# Reading a nanobody interface with a Fusarium CFEM protein

The target was a CFEM domain-containing protein from Fusarium: MKVSAFLSSVAVTLASIGSANAATPLCAITCFTAVMNHEAAKTCTEANMFLCMCKIKALTLAYRDCACSSCLTPQSKLDAIATGKDICNQYQAPVAWLPDTCPA

The starting binder was a nanobody (VHH): EVQLVESGGGVVQPGGSLRLSCAASGFPLSSAIMYWYRQAAGIERELIASIVPDGGTYYVDSVKGRFTISRDNSENTMYLQMNSLRAEDTGLYYCASKFFTLRLGILRFEHYWGQGTLVTVSS

Structure prediction before any mutation:
Amino acid sequence: MKVSAFLSSVAVTLASIGSANAATPLCAITCFTAVMNHEAAKTCTEANMFLCMCKIKALTLAYRDCACSSCLTPQSKLDAIATGKDICNQYQAPVAWLPDTCPA
Amino acid sequence: EVQLVESGGGVVQPGGSLRLSCAASGFPLSSAIMYWYRQAAGIERELIASIVPDGGTYYVDSVKGRFTISRDNSENTMYLQMNSLRAEDTGLYYCASKFFTLRLGILRFEHYWGQGTLVTVSS
Repeated sequence: MKVSAFLSSVAVTLASIGSANAATPLCAITCFTAVMNHEAAKTCTEANMFLCMCKIKALTLAYRDCACSSCLTPQSKLDAIATGKDICNQYQAPVAWLPDTCPA
Repeated sequence: EVQLVESGGGVVQPGGSLRLSCAASGFPLSSAIMYWYRQAAGIERELIASIVPDGGTYYVDSVKGRFTISRDNSENTMYLQMNSLRAEDTGLYYCASKFFTLRLGILRFEHYWGQGTLVTVSS
């Protein structure tokens, strides 16, 4: 059976995250690009890329490492990590194993 | 409006070659992870190749060395060069994209599929 291709769009707003935790720091937004370029992202089969970030430990760590190196202030690093954890909570894929702070 | 349009499918003999194209509009291809999937009859869609924004590529083992994913950012088009085709390569081939956009402080995740192009490898 030939099925016409569907345009599938998964639009996820960070408004609920931004509303709950103040504005997402800009450095955190650039870290989603780092996740997209990571080797482990090449095999992401989830319709929602945030799920791959939450379920694949290498991607979760790539996001955290980017936040810890690219965000300039201690508060922005904390905010970026919280943003990532809040996204994962929203998709019912929590990353409780990930500390709330950057490694020393 | 985002669109992905595949082309280049057809009927070819085993050992033959085809080049598939995926023309993208509504987003820059260079900012997305781009994928090729295929679906044989009665089987779930399988990922066969991908290319990330920085140009890194992935291939499933069954196509590695025979298929090459590439893109031309100036034409906003992705390609799949398929060589040494086998009967088991027969199926409907889809391109897909995943990318983020930032609009008015809202980060959006976008995921789109093409309609597919049929490849038949038969004697």

The site centred on target residues 29–50, where helical segments flanked a loop at C44–N48. The binder's CDR2 lay against target N37, K42 and T43, while CDR3 reached the loop and a hydrophobic patch formed by target F32, M36, M49 and F50.

All complexes were modelled, so both structures and binding outcomes are predictions rather than measurements. Numbering is sequential along each chain, with no antibody scheme. Each variant carried binder edits made on the baseline, the best design up to that point.

## V52→T / I106→L

Binder V52 in CDR2 rested against target N37 and K42, and I106 in CDR3 against target T13. The variant ranked worse and could not be placed reliably. A new hydroxyl at 52 or altered branching at 106 may have disturbed the fit.

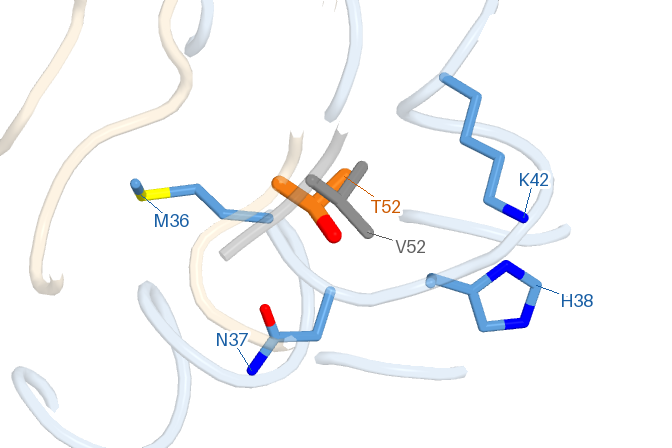
V52→T near target M36, N37, H38 and K42, with the old side chain gray, the new one orange and target residues blue. Here and below, any dashes link polar atoms that lie close in one sampled model; the description keeps to bonds found in a majority of the models.

## L29→I / E110→D

Binder L29 in CDR1 had no stable target contact, whereas E110 in CDR3 hydrogen-bonded to target S9. This was a far poorer predicted binder, with an uncertain pose. Aspartate's shorter reach or isoleucine's effect on CDR1 shape could have been responsible.

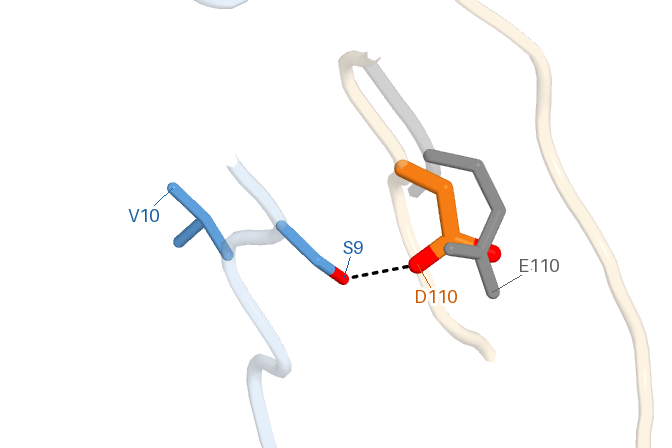
E110→D beside target S9 and V10.

## Y58→R / F100→L

Y58 in CDR2 lay on target K42 and T43, and F100 in CDR3 covered the hydrophobic patch. The pair was expected to hurt greatly, and no dependable pose emerged. Arginine may have been repelled by target K42, though its effect could not be separated from leucine's.

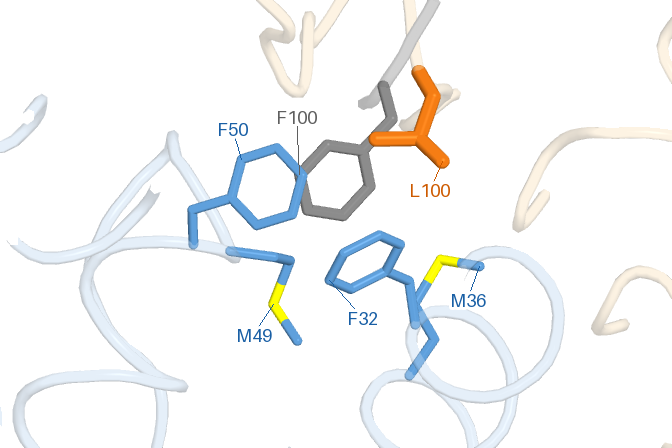
F100→L with target F32, M36, M49 and F50.

## I33→D / L107→Q

I33 in CDR1 contacted target M36 and M49, while L107 in CDR3 met target L14, F32 and F50. By the score, the variant was far inferior. Its placement was unresolved, plausibly because burying polar groups against hydrophobic side chains strips away water without replacing its hydrogen bonds.

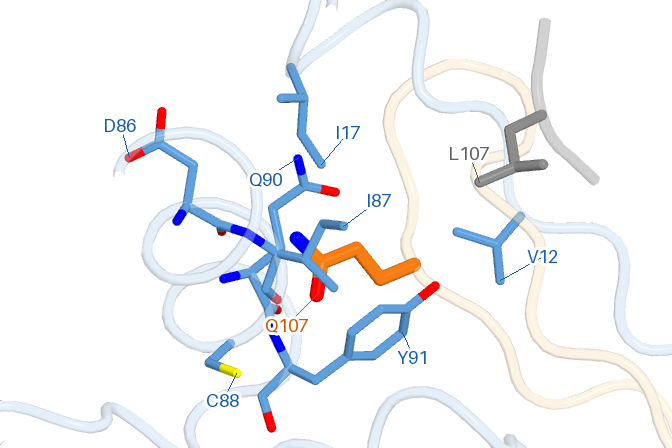
L107→Q overlaid on the baseline pose, near target residues including V12, I17, I87 and Y91.

## F100→L / L104→G

Both edits fell in CDR3, where F100 touched target F32, M36, M49 and F50, and L104 had no lasting contact. The variant ranked better and became the baseline.

The pose shifted, leaving L100 only grazing target I29, F32 and F50. Binder F109 exchanged target A47 and N48 for M36, binder K98 gained target A47, and binder L107 lost target L14. Glycine's flexibility and leucine's smaller size may have let CDR3 resettle, but neither edit was tested alone.

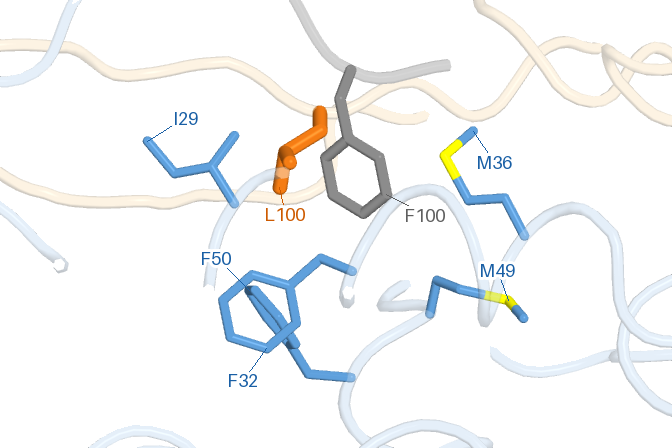
F100→L among target I29, F32, M36, M49 and F50.

## S50→D / F109→W

S50 in CDR2 hydrogen-bonded to the backbone of target K42, and F109 in CDR3 sat on target M36, M49 and F50. The result was a much poorer predicted binder without a trustworthy pose. Aspartate lacks serine's hydrogen-bond donor, and tryptophan may have been too bulky for the patch.

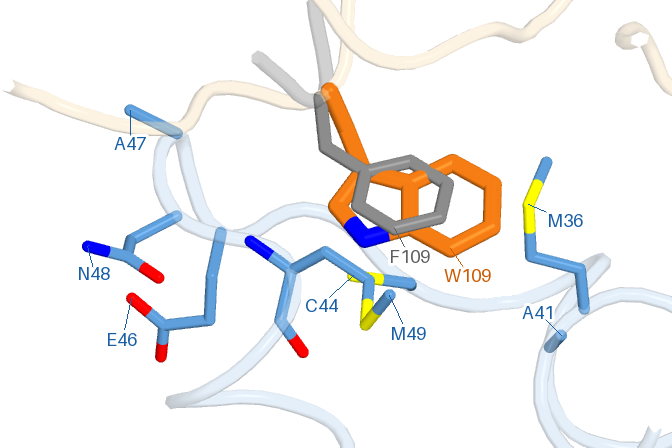
F109→W near target residues including M36, A41, N48 and M49.

## L29→V / E110→D

In this baseline, neither L29 in CDR1 nor E110 in CDR3 held a steady target contact. The variant was superior by the score, and both edits were carried forward.

The pose moved again, with D110 brushing target A47 and N48. Binder I33 gained target A41 and framework residues Y37 and L47 reached target T45, while binder K98 lost target A47. The benefit may have come from this reseating. E110→D had fared badly alongside L29→I, so the partner edit or the background apparently mattered.

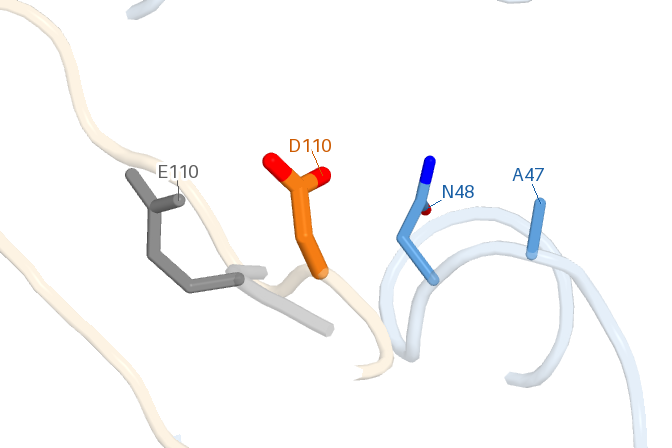
E110→D beside target A47 and N48.

## G56→I / K98→D

G56 in CDR2 lightly touched target K42. K98 in CDR3 hydrogen-bonded to the backbone of target C44 and E46 and lay along N48 and M49. The variant ranked far worse, with no settled pose. Backbone carbonyls welcome lysine's ammonium group and would probably repel a carboxylate; isoleucine may also have strained CDR2.

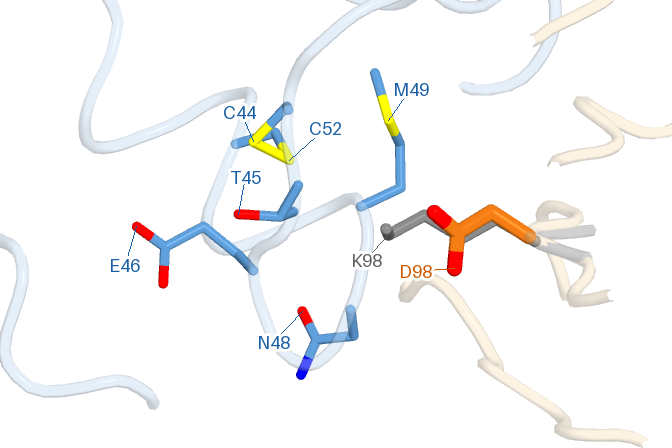
K98→D overlaid on the baseline pose, with target C44, T45, E46, N48, M49 and C52.

## Y35→F / L100→G

Y35 in CDR1 hydrogen-bonded to the backbone of target C44, and L100 now rested on target T33. These edits were expected to hurt severely, and the binding geometry was uncertain. Losing tyrosine's hydroxyl, leucine's packing surface or both could explain this.

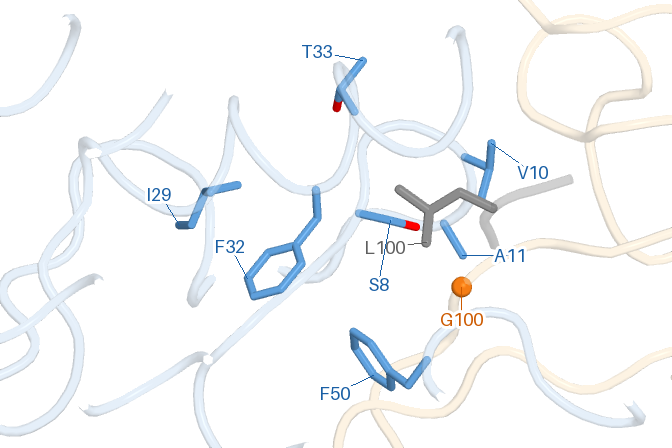
L100→G near target residues including I29, F32, T33 and F50.

## T57→Y / L100→V

The backbone of T57 in CDR2 hydrogen-bonded to target K42, while L100 met target T33. The variant was far inferior by the score and lacked a reliable pose. A large ring may have displaced the bonding backbone, and valine may have been too short at 100.

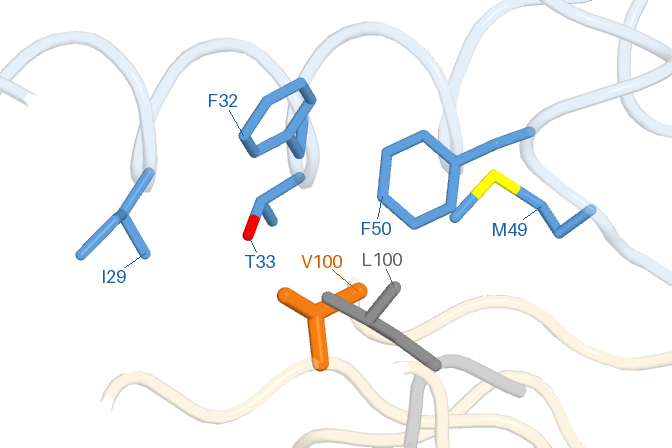
L100→V with target I29, F32, T33, M49 and F50.

## L102→V / F109→M

In CDR3, L102 had no persistent contact. F109 touched target F32, M36, M49 and F50 and shared a backbone hydrogen bond with M49. This variant was a poorer predicted binder.

M109 kept those contacts except target F32. Binder Y35 and H111 gained bonds to the target backbone, but binder I33 lost target M49, and L100 lost target T33. Flexible methionine probably filled the patch less well than a flat ring.

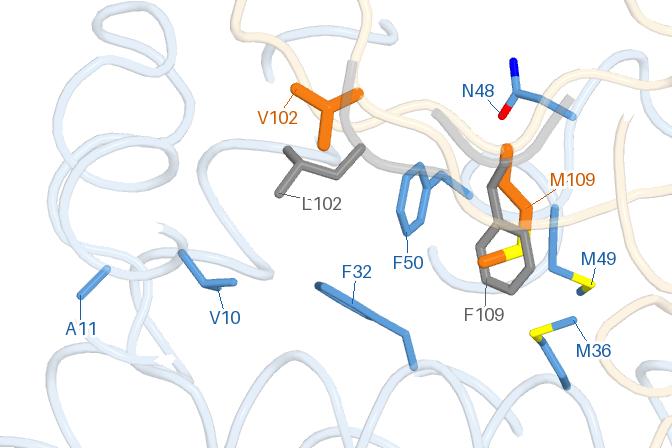
F109→M and L102→V with target residues including F32, M36, M49 and F50.

## V29→I / P53→L

Binder V29 made no steady contact, while P53 in CDR2 leaned on target M36 and N37. The pair ranked worse.

L53 still touched target M36, and its backbone bonded to N37. Binder Y35 switched its bond from target C44 to A41, binder Y37 lost target T45, and F109 lost target F32. Proline's rigidity may have helped align these other contacts.

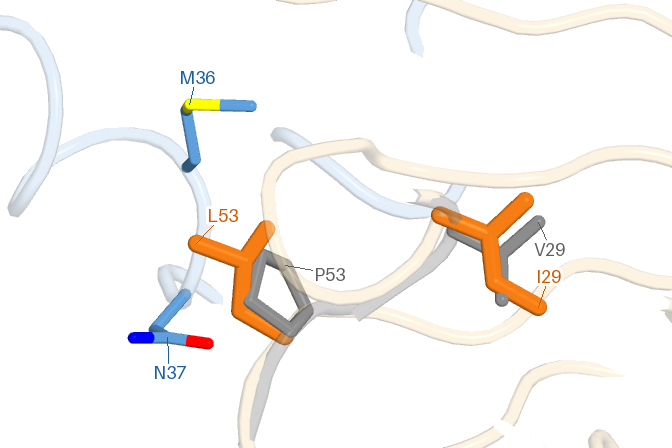
P53→L and V29→I with target M36 and N37, the baseline binder overlaid on the variant's pose.

## T101→V / G104→R

Neither T101 nor G104, both in CDR3, consistently touched the target. Replacing them was expected to hurt. The new residues made no stable contacts either, yet binder Y37 and L47 lost target T45, and binder K98 lost target N48. An indirect effect through loop shape seemed likely.

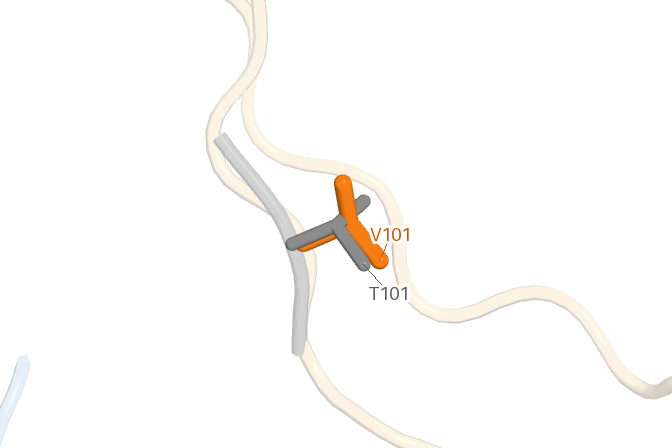
T101→V, with no target residue close enough to draw.

## V29→I / I33→R

Within CDR1, V29 had no regular target partner, and I33 nestled against target M36, A41 and M49. The variant ranked far worse and could not be positioned with confidence. Arginine's length and charge probably suited this nonpolar spot poorly.

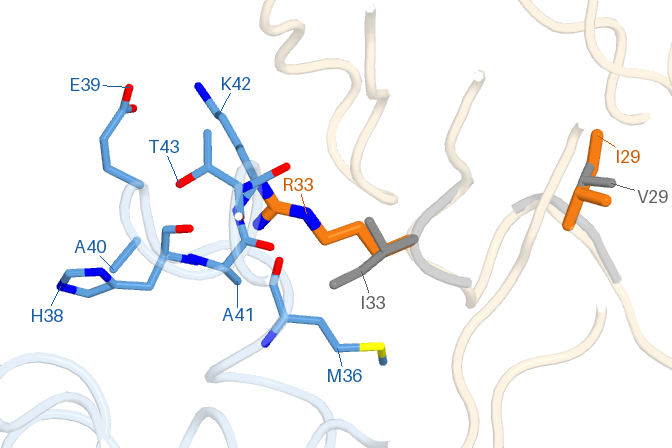
I33→R and V29→I overlaid on the baseline pose, with target residues including M36, A41 and K42.

## P53→I / G104→L

Binder P53 contacted target M36 and N37, whereas G104 had no lasting contact. The outcome was a far poorer predicted binder.

I53 touched target M36 and bonded to N37 through its backbone, as leucine had. Binder Y35 again switched from target C44 to A41, binder I33 lost target A41, and Y37 lost target T45. These contacts did not explain the size of the drop, though both replacements of G104 had now accompanied a decline.

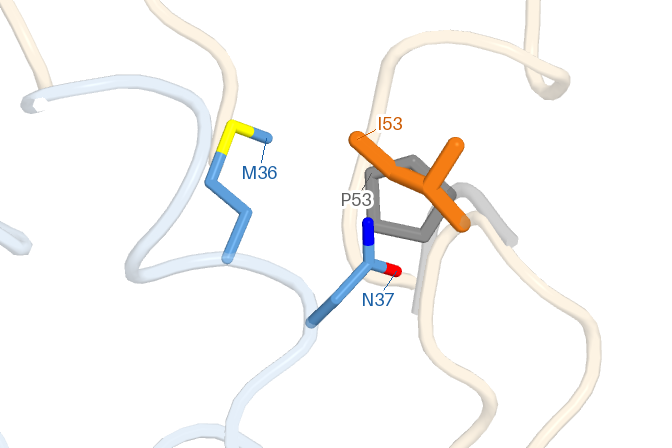
P53→I beside target M36 and N37.

## K98→N / L102→N

Binder K98 bonded to the backbone of target C44 and E46, while L102 had no steady partner. The variant was much inferior by the score, and its pose was doubtful. Asparagine can donate hydrogen bonds, but lysine's reach or charge may also have been needed.

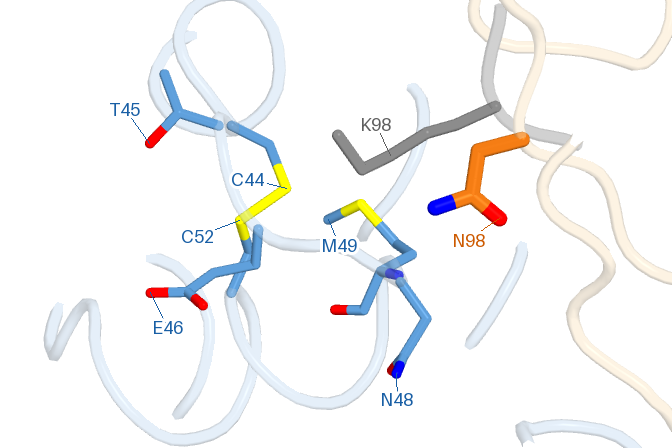
K98→N with target C44, T45, E46, N48, M49 and C52.

## I33→M / K98→T

Binder I33 touched target M36, A41 and M49, and binder K98 held the target loop. The edits were expected to hurt substantially, and no convincing pose appeared. Methionine preserved hydrophobicity, making the short threonine the likelier cause, although this was not isolated.

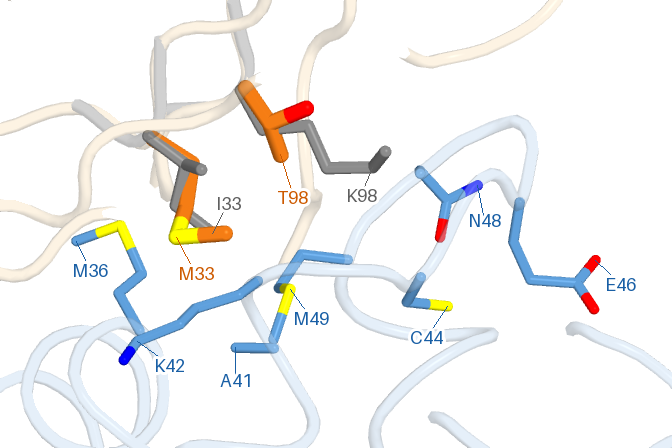
K98→T and I33→M overlaid on the baseline pose, with target residues including M36, C44, E46 and M49.

## D54→T / T57→W

In CDR2, D54 lay against target N37 and bonded to it through the binder backbone, as T57 bonded to target K42. The variant ranked far worse, with no dependable placement. Branching at 54 or bulk at 57 may have distorted the loop that presented those bonds.

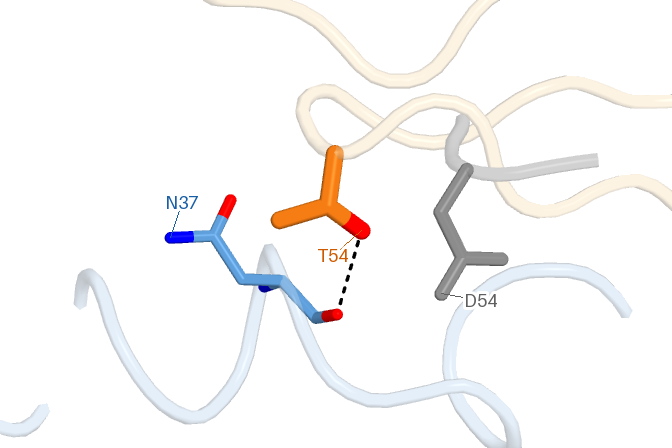
D54→T beside target N37.

## Y35→D / F109→V

Binder Y35 bonded to the backbone of target C44, and F109 spanned the hydrophobic patch. This was a much poorer predicted binder, and its orientation was unclear. Aspartate probably could not replace tyrosine's long-reaching donor, nor valine the ring's broad surface.

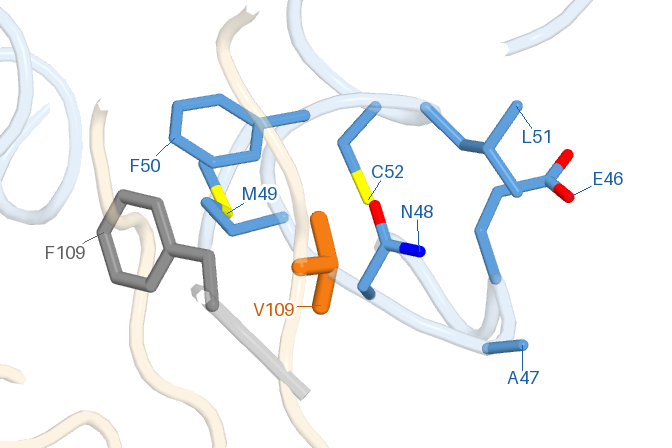
F109→V overlaid on the baseline pose, near target residues including N48, M49 and F50.

## The resulting design and the target's preferences

The best design combined L29→V / F100→L / L104→G / E110→D: EVQLVESGGGVVQPGGSLRLSCAASGFPVSSAIMYWYRQAAGIERELIASIVPDGGTYYVDSVKGRFTISRDNSENTMYLQMNSLRAEDTGLYYCASKFLTLRGGILRFDHYWGQGTLVTVSS

It was a far better predicted binder than the start, and its modelled interface was moderately confident.

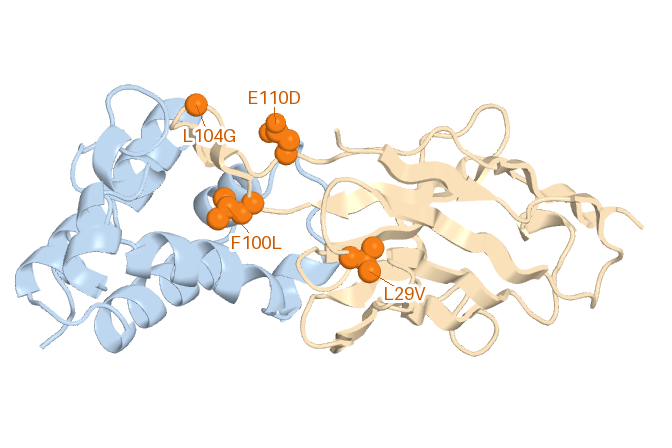
The final complex, with the target pale blue, the binder pale orange and side chains that differ from the start as orange spheres.

Because edits came in pairs, preferences at single positions remain inferences. The predictions favored nonpolar cover for target F32, M36, M49 and F50, supplied by binder I33, L107 and the ring of F109, with L100 alongside on target T33.

They also favored long hydrogen-bond donors, binder K98 and Y35, aimed at the target loop's backbone. Binder H111 on target A47, and framework Y37 and L47 on target T45, supported that grip. In CDR2, compact S50, V52, P53, D54 and T57, together with aromatic Y58, fitted target M36, N37, K42 and T43. Away from the main contacts, the favored binder had valine at 29, glycine at 104 and aspartate at 110, possibly because they helped it settle.

The predictions argued against charge at binder positions 33, 50 or 58, shorter residues at 98, large rings at 57, and giving up the Y35 hydroxyl, P53, G104 or the phenylalanine at 109.